# An antibody Fv against a strand-and-loop surface of Q9YH85

The surface covered by the binder was a set of β-strands and neighbouring loops on the protein with UniProt accession Q9YH85. Aromatic and aliphatic side chains lay there alongside a few charged ones.

Target sequence: ASCIVSGYGHYLTFDGFSFDFQSSCALVLCTTIHGACERSDTFPTFTVTVTAKNEDRDTSLACVVKQVEVEVFNYYIVIHRAYKYTVMINNERLYLPLKLGQGKVNIFAFGFHIVVETDFGLKVVYDWKTFLSVTIPRSFQNLTYGLCGRYNGNPDDDLVAAGGTPRFGVTDFVQSWAKRDTFCR

Starting antibody Fv: VH: QVQLVQSGAEVKKPGSSVKVSCKASGGTFSSYFMSWVRQAPGQGLEWIGGIIPSFGYANYNAKFQGRVTITVDKSTTTAYMELSSLRSEDTAVYFCARESGKSYSYGMDVWGQGTTVTVSS VL: DIQMTQSPSSLSASVGDRVTITCKASQSIDSYLNWYQQKPGKAPKFLIYAASSLQSGVPDRFSGSGSGTDFTLTISSLQPEDFATYFCQQHYDSPYTFGQGTKLEIK

Folding the sequences together gives this model.
Amino acid sequence: ASCIVSGYGHYLTFDGFSFDFQSSCALVLCTTIHGACERSDTFPTFTVTVTAKNEDRDTSLACVVKQVEVEVFNYYIVIHRAYKYTVMINNERLYLPLKLGQGKVNIFAFGFHIVVETDFGLKVVYDWKTFLSVTIPRSFQNLTYGLCGRYNGNPDDDLVAAGGTPRFGVTDFVQSWAKRDTFCR
Amino acid sequence: QVQLVQSGAEVKKPGSSVKVSCKASGGTFSSYFMSWVRQAPGQGLEWIGGIIPSFGYANYNAKFQGRVTITVDKSTTTAYMELSSLRSEDTAVYFCARESGKSYSYGMDVWGQGTTVTVSS
Amino acid sequence: DIQMTQSPSSLSASVGDRVTITCKASQSIDSYLNWYQQKPGKAPKFLIYAASSLQSGVPDRFSGSGSGTDFTLTISSLQPEDFATYFCQQHYDSPYTFGQGTKLEIK
Repeated sequence: ASCIVSGYGHYLTFDGFSFDFQSSCALVLCTTIHGACERSDTFPTFTVTVTAKNEDRDTSLACVVKQVEVEVFNYYIVIHRAYKYTVMINNERLYLPLKLGQGKVNIFAFGFHIVVETDFGLKVVYDWKTFLSVTIPRSFQNLTYGLCGRYNGNPDDDLVAAGGTPRFGVTDFVQSWAKRDTFCR
Repeated sequence: QVQLVQSGAEVKKPGSSVKVSCKASGGTFSSYFMSWVRQAPGQGLEWIGGIIPSFGYANYNAKFQGRVTITVDKSTTTAYMELSSLRSEDTAVYFCARESGKSYSYGMDVWGQGTTVTVSS
Repeated sequence: DIQMTQSPSSLSASVGDRVTITCKASQSIDSYLNWYQQKPGKAPKFLIYAASSLQSGVPDRFSGSGSGTDFTLTISSLQPEDFATYFCQQHYDSPYTFGQGTKLEIK
């Protein structure tokens, strides 16, 4: 299944629920890590985070995807639109293509996109501008949280906040998945 | 060896639609970036759009906005381009081309033979 | 869109000549510039990527250079089979755009 972020702050969850929200916060799209004690010794853990920005009021684009972060295995991968065809991995900037951990993570250019693939089937595709896709295999059903929802075939329960409780509104839901910083709204 | 084989020539009336196919063989179709490029008689090359088959989202040149649809059928390893509301200036040879995401050579390294579409009143 | 301008639009040269074709981008594209060769009635053939890297199977008489906005394709000793039209293409940003082409005639 795929979760999509597109221009103007449009989100489509794994279960087909769509919503619009504009935020400059770093937002957790998809994570297998939920709660202080959550960990897995039996399946891979990951987190995908998106940061959007309302740039350049002189353009028709109101919202761009500025940055994508992928945390997986021992890698912290940062993809920033200002540095096309490079990524930061554990605070070191590297040029594509990259093969990490003997193929556990592959990062490469593909058309005008960057692709992050893992050996367990996580796939992140970003066009350096307004489009971001996160794809996960069926084995992660009911194992994911975040703005991409629960991946349980039911779009009606995708609005689960970071604290594990359902929310009635998109604003509360999105804000619950924001990574805190002092200047984010 | 990767090969792209396109459907045959088409003659169309203005206002109609055309759908061109591009069948891939000899590689991992789901991992390609499949582009469509056209060339009007005596003219240069113009990129129409492209698609990555594994996630099915197409990107389009804004010049063709609203008139073009690019799709794939992964089971037959075939890409399609449908252009609607045809005009005489759409008369061209239409090529499909692939870019392999698993090599250092970032470009359209395999091309179909081309499909001639003639739009005449 | 990034506009690509080639010059000349056509040229005639003799076998053994050195020929040079230029391509100018309307903004910096770093080194994300490809060259293609197209013979009459055929699909384009991928020659050079990343401004200067030869695709496998391309003769070493072909070379490319440049970065930023100004790029050059050179054929060091022209052969009869090099009669073709040559296109540059930026591979930096969507939509991909091509130069208008340079027709090389052997005489």

All structures and outcomes were computed rather than measured, so every statement about binding is a prediction drawn from a modelled interface. Residues are numbered sequentially along each chain, not by an antibody convention, and binder residues are marked VH or VL. Each mutant was made from the running best and compared with it.

## CDR-H2 and the VL loops

The first mutant combined VH I52Y, VH N59T and VL Y96V, and it scored below the starting design. The mutations enlarged one CDR-H2 side chain, replaced an amide with a branched alcohol, and removed an aromatic ring from CDR-L3. Neither antibody could be placed reliably on the target, so contacts could not explain the result. The starting design remained the running best.

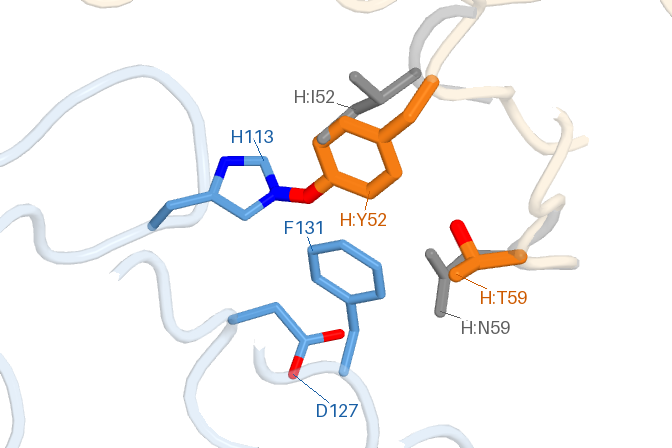
VH I52Y and N59T near target His113, Asp127 and Phe131, with the old binder superposed on the new pose, old side chains in gray, new ones in orange and target residues in blue. Each close-up shows one of several predicted models, with close polar atoms joined by dashes; the description keeps to bonds found in a majority of the models.

With VL L33V, N34A and H91S, predicted binding was improved. The antibody now took up a defined position, in which VL Ser91 grazed target Tyr85 and Phe112, while VL Val33 and Ala34 in CDR-L1 made no consistent contact. All three side chains had become smaller, which may have let the loops settle against the target, although no single mutation could be credited. This mutant became the running best.

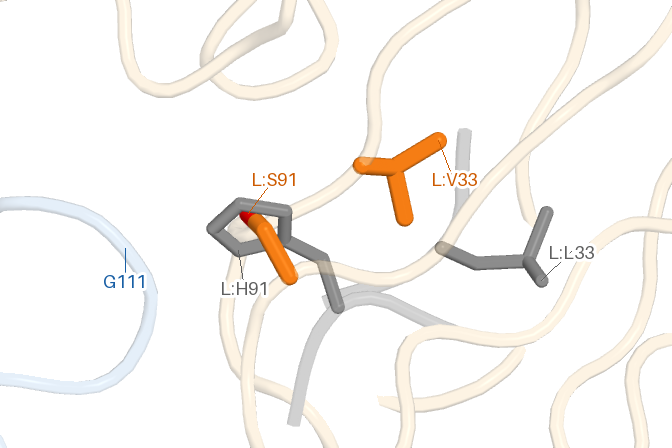
VL H91S and L33V, shown with target Gly111.

## CDR-H3 and the charged residues of the site

VH S30D, K102R and S103D together left predicted binding essentially unchanged. VH Lys102 in CDR-H3 had made only glancing contact with target Glu117, and the arginine found no lasting partner. VH positions 30 and 103 were unengaged both before and after, so the new charges apparently had little to act on. The mutations were not kept.

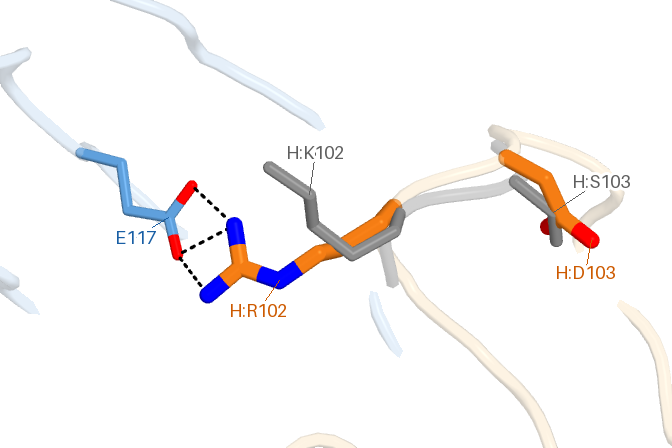
VH K102R and S103D, shown with target Glu117.

The mutant carrying VH S54E, VH K102R and VL S91T scored level with the running best. VH Glu54 formed a salt bridge with target Lys123, where serine had made no regular contact. VL Thr91 went beyond the light touch of serine to a backbone hydrogen bond with target Tyr85, while VH Arg102 again stayed unpaired. Polar groups must shed water to pair up, which may explain why the new bonds brought no net gain. The running best stood.

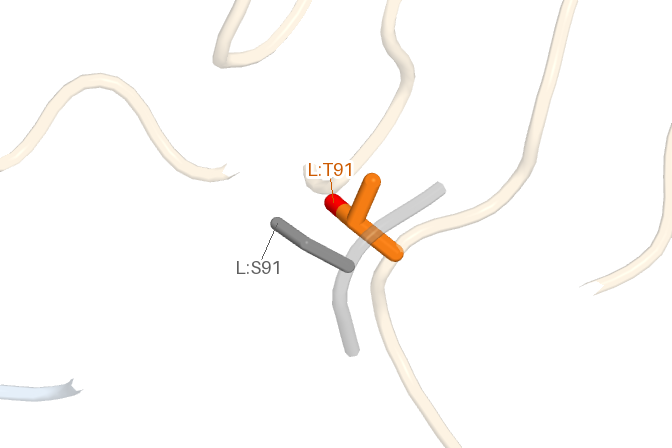
The VL S91T site, with no target residue near enough to be drawn.

For VH K102R with Y106W, the predicted effect was neutral. This time the arginine lay against target Phe108 and formed a salt bridge with Glu117. VH Ser103 also gained a main-chain hydrogen bond with target Ala109, and VH Ser105 met target Gly111.

However, VH Trp106 lost the contact that tyrosine had made with target Ala109, VH Tyr104 left target Phe108, and VH Glu99 lost its hydrogen bond to the backbone of target Gly111. CDR-H3 seemed to have traded one set of contacts for another of similar worth, and the pair was not carried forward.

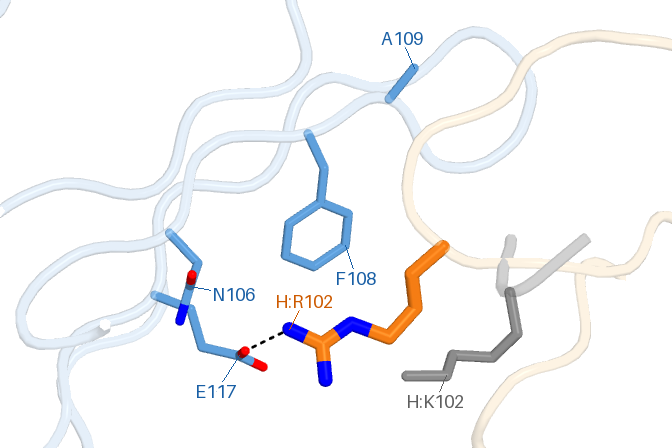
VH K102R among target Asn106, Phe108, Ala109 and Glu117, with the old binder superposed on the new pose.

## CDR-H3, CDR-L3 and CDR-H1

Predicted binding stayed about the same after VH S105P and VL S94N. The proline rested on target Tyr85, giving a previously unengaged position a partner. VL Asn94 did what serine had done, lying against target Phe112 and keeping a backbone hydrogen bond with Lys129. Meanwhile VH Glu99, Tyr104 and Tyr106 lost their respective contacts with target Gly111, Phe108 and Ala109, which plausibly offset the gain. The running best was retained.

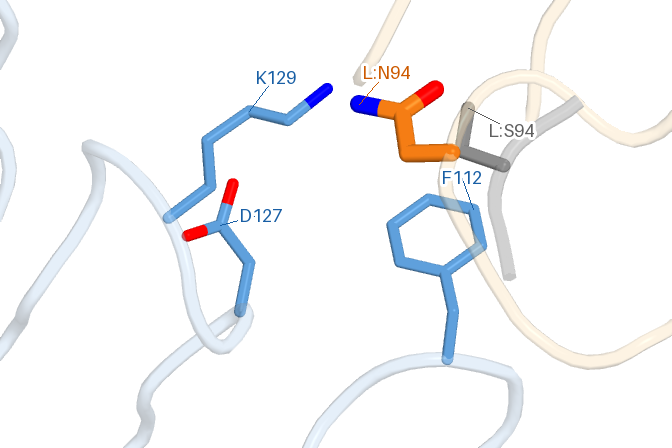
VL S94N beside target Phe112, Asp127 and Lys129.

A mutant joining VH S31D, K102R and S105P with VL S94N was expected to be a far stronger binder. The pose shifted. Where lysine had only brushed target Glu117, VH Arg102 formed a salt bridge with it and packed against Phe108. The main chains of VH Arg102 and Ser103 both hydrogen-bonded to that of target Ala109, much as neighbouring β-strands do, and VH Pro105 sat on target Tyr85.

VL Asn94 kept the contact with target Phe112 but not the bond to Lys129, and VH Asp31, like serine, only skimmed target Phe110. VH Phe33, Glu99 and Tyr104 lost contacts with target Phe110, Gly111 and Pro97, respectively.

Arginine suited this site chemically, since its flat, charged end can lie on an aromatic ring while pairing with a carboxylate. Yet every mutation here except S31D had already appeared in a neutral mutant. The gain may therefore have depended on the combination, perhaps with proline holding CDR-H3 in a shape fit for backbone pairing. All four mutations entered the running best.

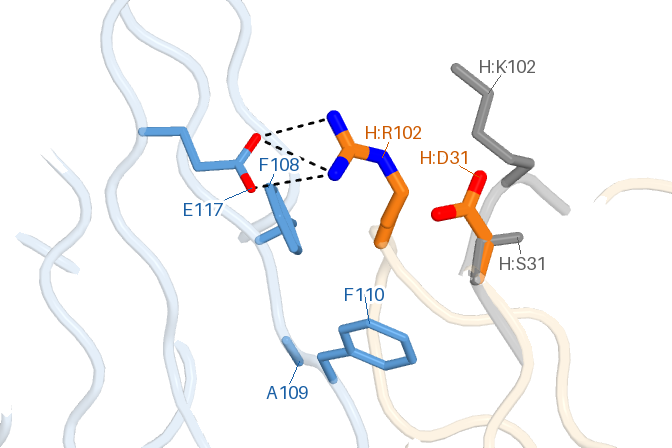
VH K102R and S31D with target Phe108, Ala109, Phe110 and Glu117, the old binder being superposed on the new pose.

When VH D31S and P105S were combined with VL N94E, predicted binding was much weaker. VH Ser105 gave up the packing on target Tyr85, whereas VH Ser31 and VL Glu94 made the same contacts as their predecessors. Although VH Arg102 was still present, it left target Phe108, and both it and VH Ser103 lost their backbone bonds to target Ala109. Renewed packing by VH Phe33, Tyr104 and Tyr106 did not compensate. This suggested that the arginine needed support from other positions, and the mutant was set aside.

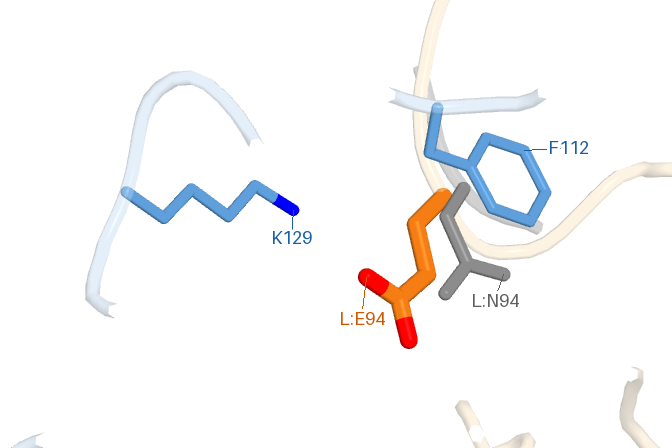
VL N94E beside target Phe112 and Lys129.

## The VH loops around target Phe110

VH D31V with S54I scored far below the running best. VH Val31 only grazed target Phe110 and Lys123, and VH Ile54 lost the faint contact that serine had made with target Phe110. VH Phe33, Ile52 and Phe55 gained packing, but VH Asn59 left target Phe112, and VH Arg102 again lost both target Phe108 and its backbone bond to Ala109. The hydrophobic replacements thus found little to cover and may have disturbed the seating of CDR-H3. Neither was kept.

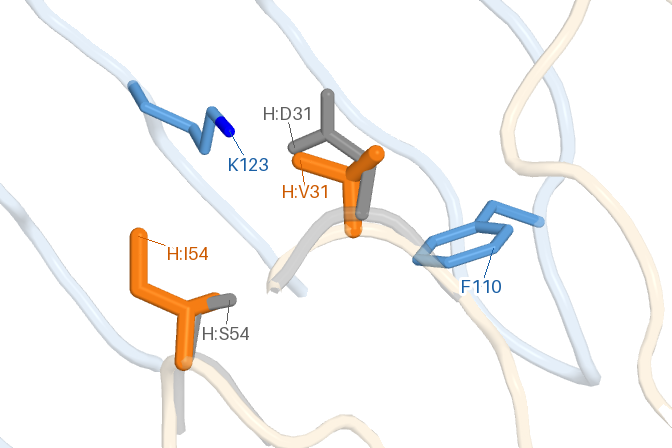
VH D31V and S54I near target Phe110 and Lys123, with the old binder superposed on the new pose.

For VH G27Y, S54E and S100P, the predicted effect was slightly positive. VH positions 27 and 100 had no persistent contact before or after. VH position 54 exchanged a light touch on target Phe110 for one on Lys123, without the salt bridge seen earlier.

The new packing appeared elsewhere: VH Phe33 on target Phe110, VH Ile52 on target His113, and VH Tyr57 on target Val125. Replacing glycine and introducing proline both restrict a backbone, so an indirect effect on loop shape was plausible. The three mutations were carried forward in the running best.

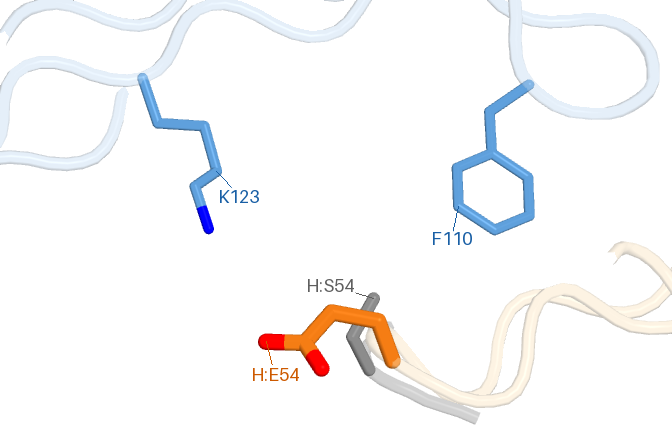
VH S54E, shown with target Phe110 and Lys123.

After VH F33T and R102T, predicted binding was greatly reduced. VH Phe33 had covered target Phe110, Gly111 and Phe112, but threonine reached only Phe110. VH Arg102 had packed on target Phe108 and Phe110, bonded to the Ala109 backbone and paired with Glu117, whereas threonine merely brushed Phe108 and Ala109. The backbone bond from VH Ser103 disappeared too, and new CDR-H2 contacts did not make up the difference. Threonine was probably too short for these roles, although the loss could not be divided between the two sites. The running best stayed in place.

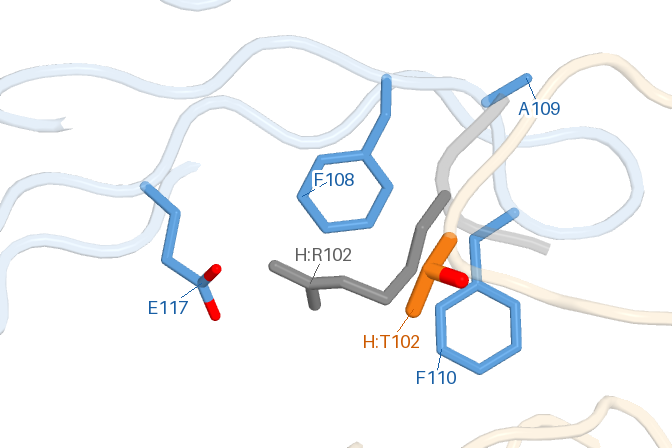
VH R102T facing target Phe108, Ala109, Phe110 and Glu117.

## CDR-H2, CDR-H3 and the target strands

The VH D31S and F55W mutant was expected to be a slightly weaker binder. VH Phe55 had lain across target Val115, Lys123 and Val125, and the larger tryptophan exchanged Val125 for Phe110, perhaps a poorer fit. VL Asp30 gained a hydrogen bond to target Tyr95. VH Ser31 skimmed target Phe110 just as aspartate had, and the small penalty argued against VH Asp31 alone having caused the earlier large gain. The mutant was not adopted.

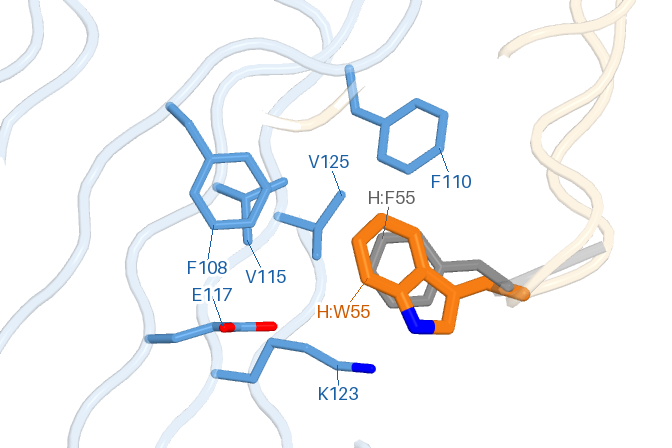
VH F55W with target Phe108, Phe110, Val115, Glu117, Lys123 and Val125.

VH S103V alone made no appreciable difference to predicted binding. Valine preserved the hydrogen bond with target Ala109, a tolerance consistent with a bond made by main-chain atoms. VH Phe55 lost its packing on target Val115 and Lys123 at no evident cost. The running best kept its serine.

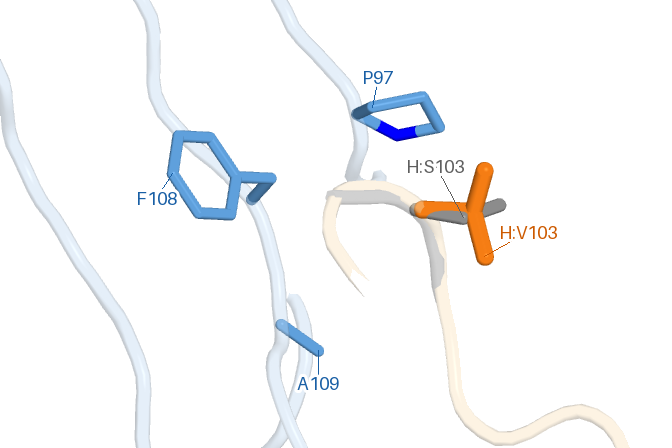
VH S103V near target Pro97, Phe108 and Ala109.

The mutant with VH A58T and VL S91L scored about even with the running best. VH Thr58 lightly touched target His113, where alanine had been unengaged, and VL Leu91 added a faint contact with target Phe112 to that with Tyr85. Hydrogen bonds appeared from VH Asn59 to target Phe112 and His113, and from VL Asp30 to target Tyr95. In exchange, VH Phe33 left target Phe112, VH Phe55 left target Val115, and VL Tyr92 lost its backbone bond to target Lys84. These changes seemed to cancel, and the mutations were dropped.

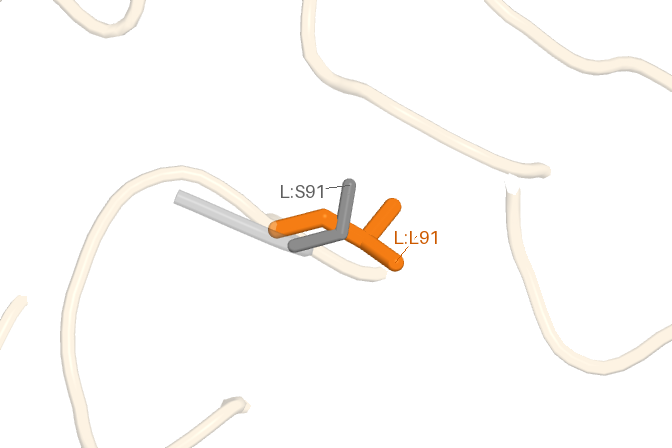
The VL S91L site, with no target residue near enough to be drawn.

## The whole interface

The best design overall was the mutant that added VH G27Y, S54E and S100P. It also carried VH S31D, K102R and S105P and VL L33V, N34A, H91S and S94N. It scored far above the starting design, although its interface was predicted with only moderate confidence.

Final design: VH: QVQLVQSGAEVKKPGSSVKVSCKASGYTFSDYFMSWVRQAPGQGLEWIGGIIPEFGYANYNAKFQGRVTITVDKSTTTAYMELSSLRSEDTAVYFCAREPGRSYPYGMDVWGQGTTVTVSS VL: DIQMTQSPSSLSASVGDRVTITCKASQSIDSYVAWYQQKPGKAPKFLIYAASSLQSGVPDRFSGSGSGTDFTLTISSLQPEDFATYFCQQSYDNPYTFGQGTKLEIK

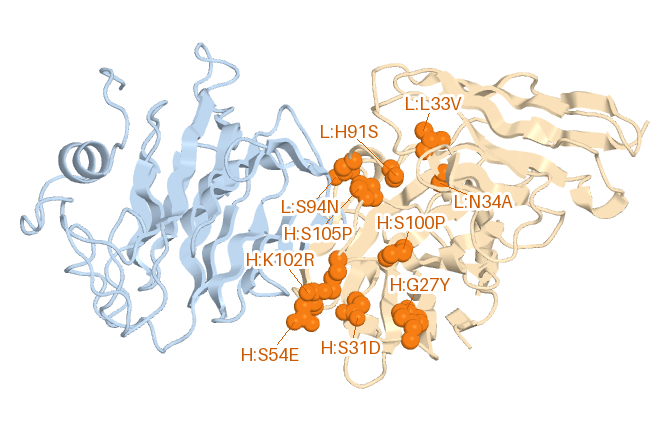
The whole final complex, with the target in pale blue, the binder in pale orange and side chains that differ from the start as orange spheres.

The predictions favored a CDR-H3 that paired its backbone with target Ala109, with arginine at VH 102 spanning target Phe108, Phe110 and Glu117, and proline at VH 105 against target Tyr85. Neither residue sufficed without other changes. VH 103 bonded through its main chain and accepted serine or valine.

Around that loop, the favored design used mostly aromatic and hydrophobic side chains, though many were never tested singly. VH Phe33, Ile52 and Pro53 covered target Phe110, while VH Phe55 and Tyr57 lay over target His113, Val115, Lys123, Val125 and Phe131. VH Trp47 and Asn59 joined VL Asn94 and Tyr96 around target Phe112. VL Tyr32 and Tyr92 met target Tyr85, and VL Asp93 paired with target Lys84. Smaller residues at VL 33, 34 and 91 were favored as a group, although VL 91 later tolerated leucine.

The predictions disfavored threonine at VH 33 and 102 together, hydrophobic residues at VH 31 and 54 together, and serine at VH 31 and 105 combined with glutamate at VL 94. Each of these large predicted losses broke the backbone bond between VH 102 and target Ala109 and loosened the packing on target Phe108, and contacts gained elsewhere did not repay the cost.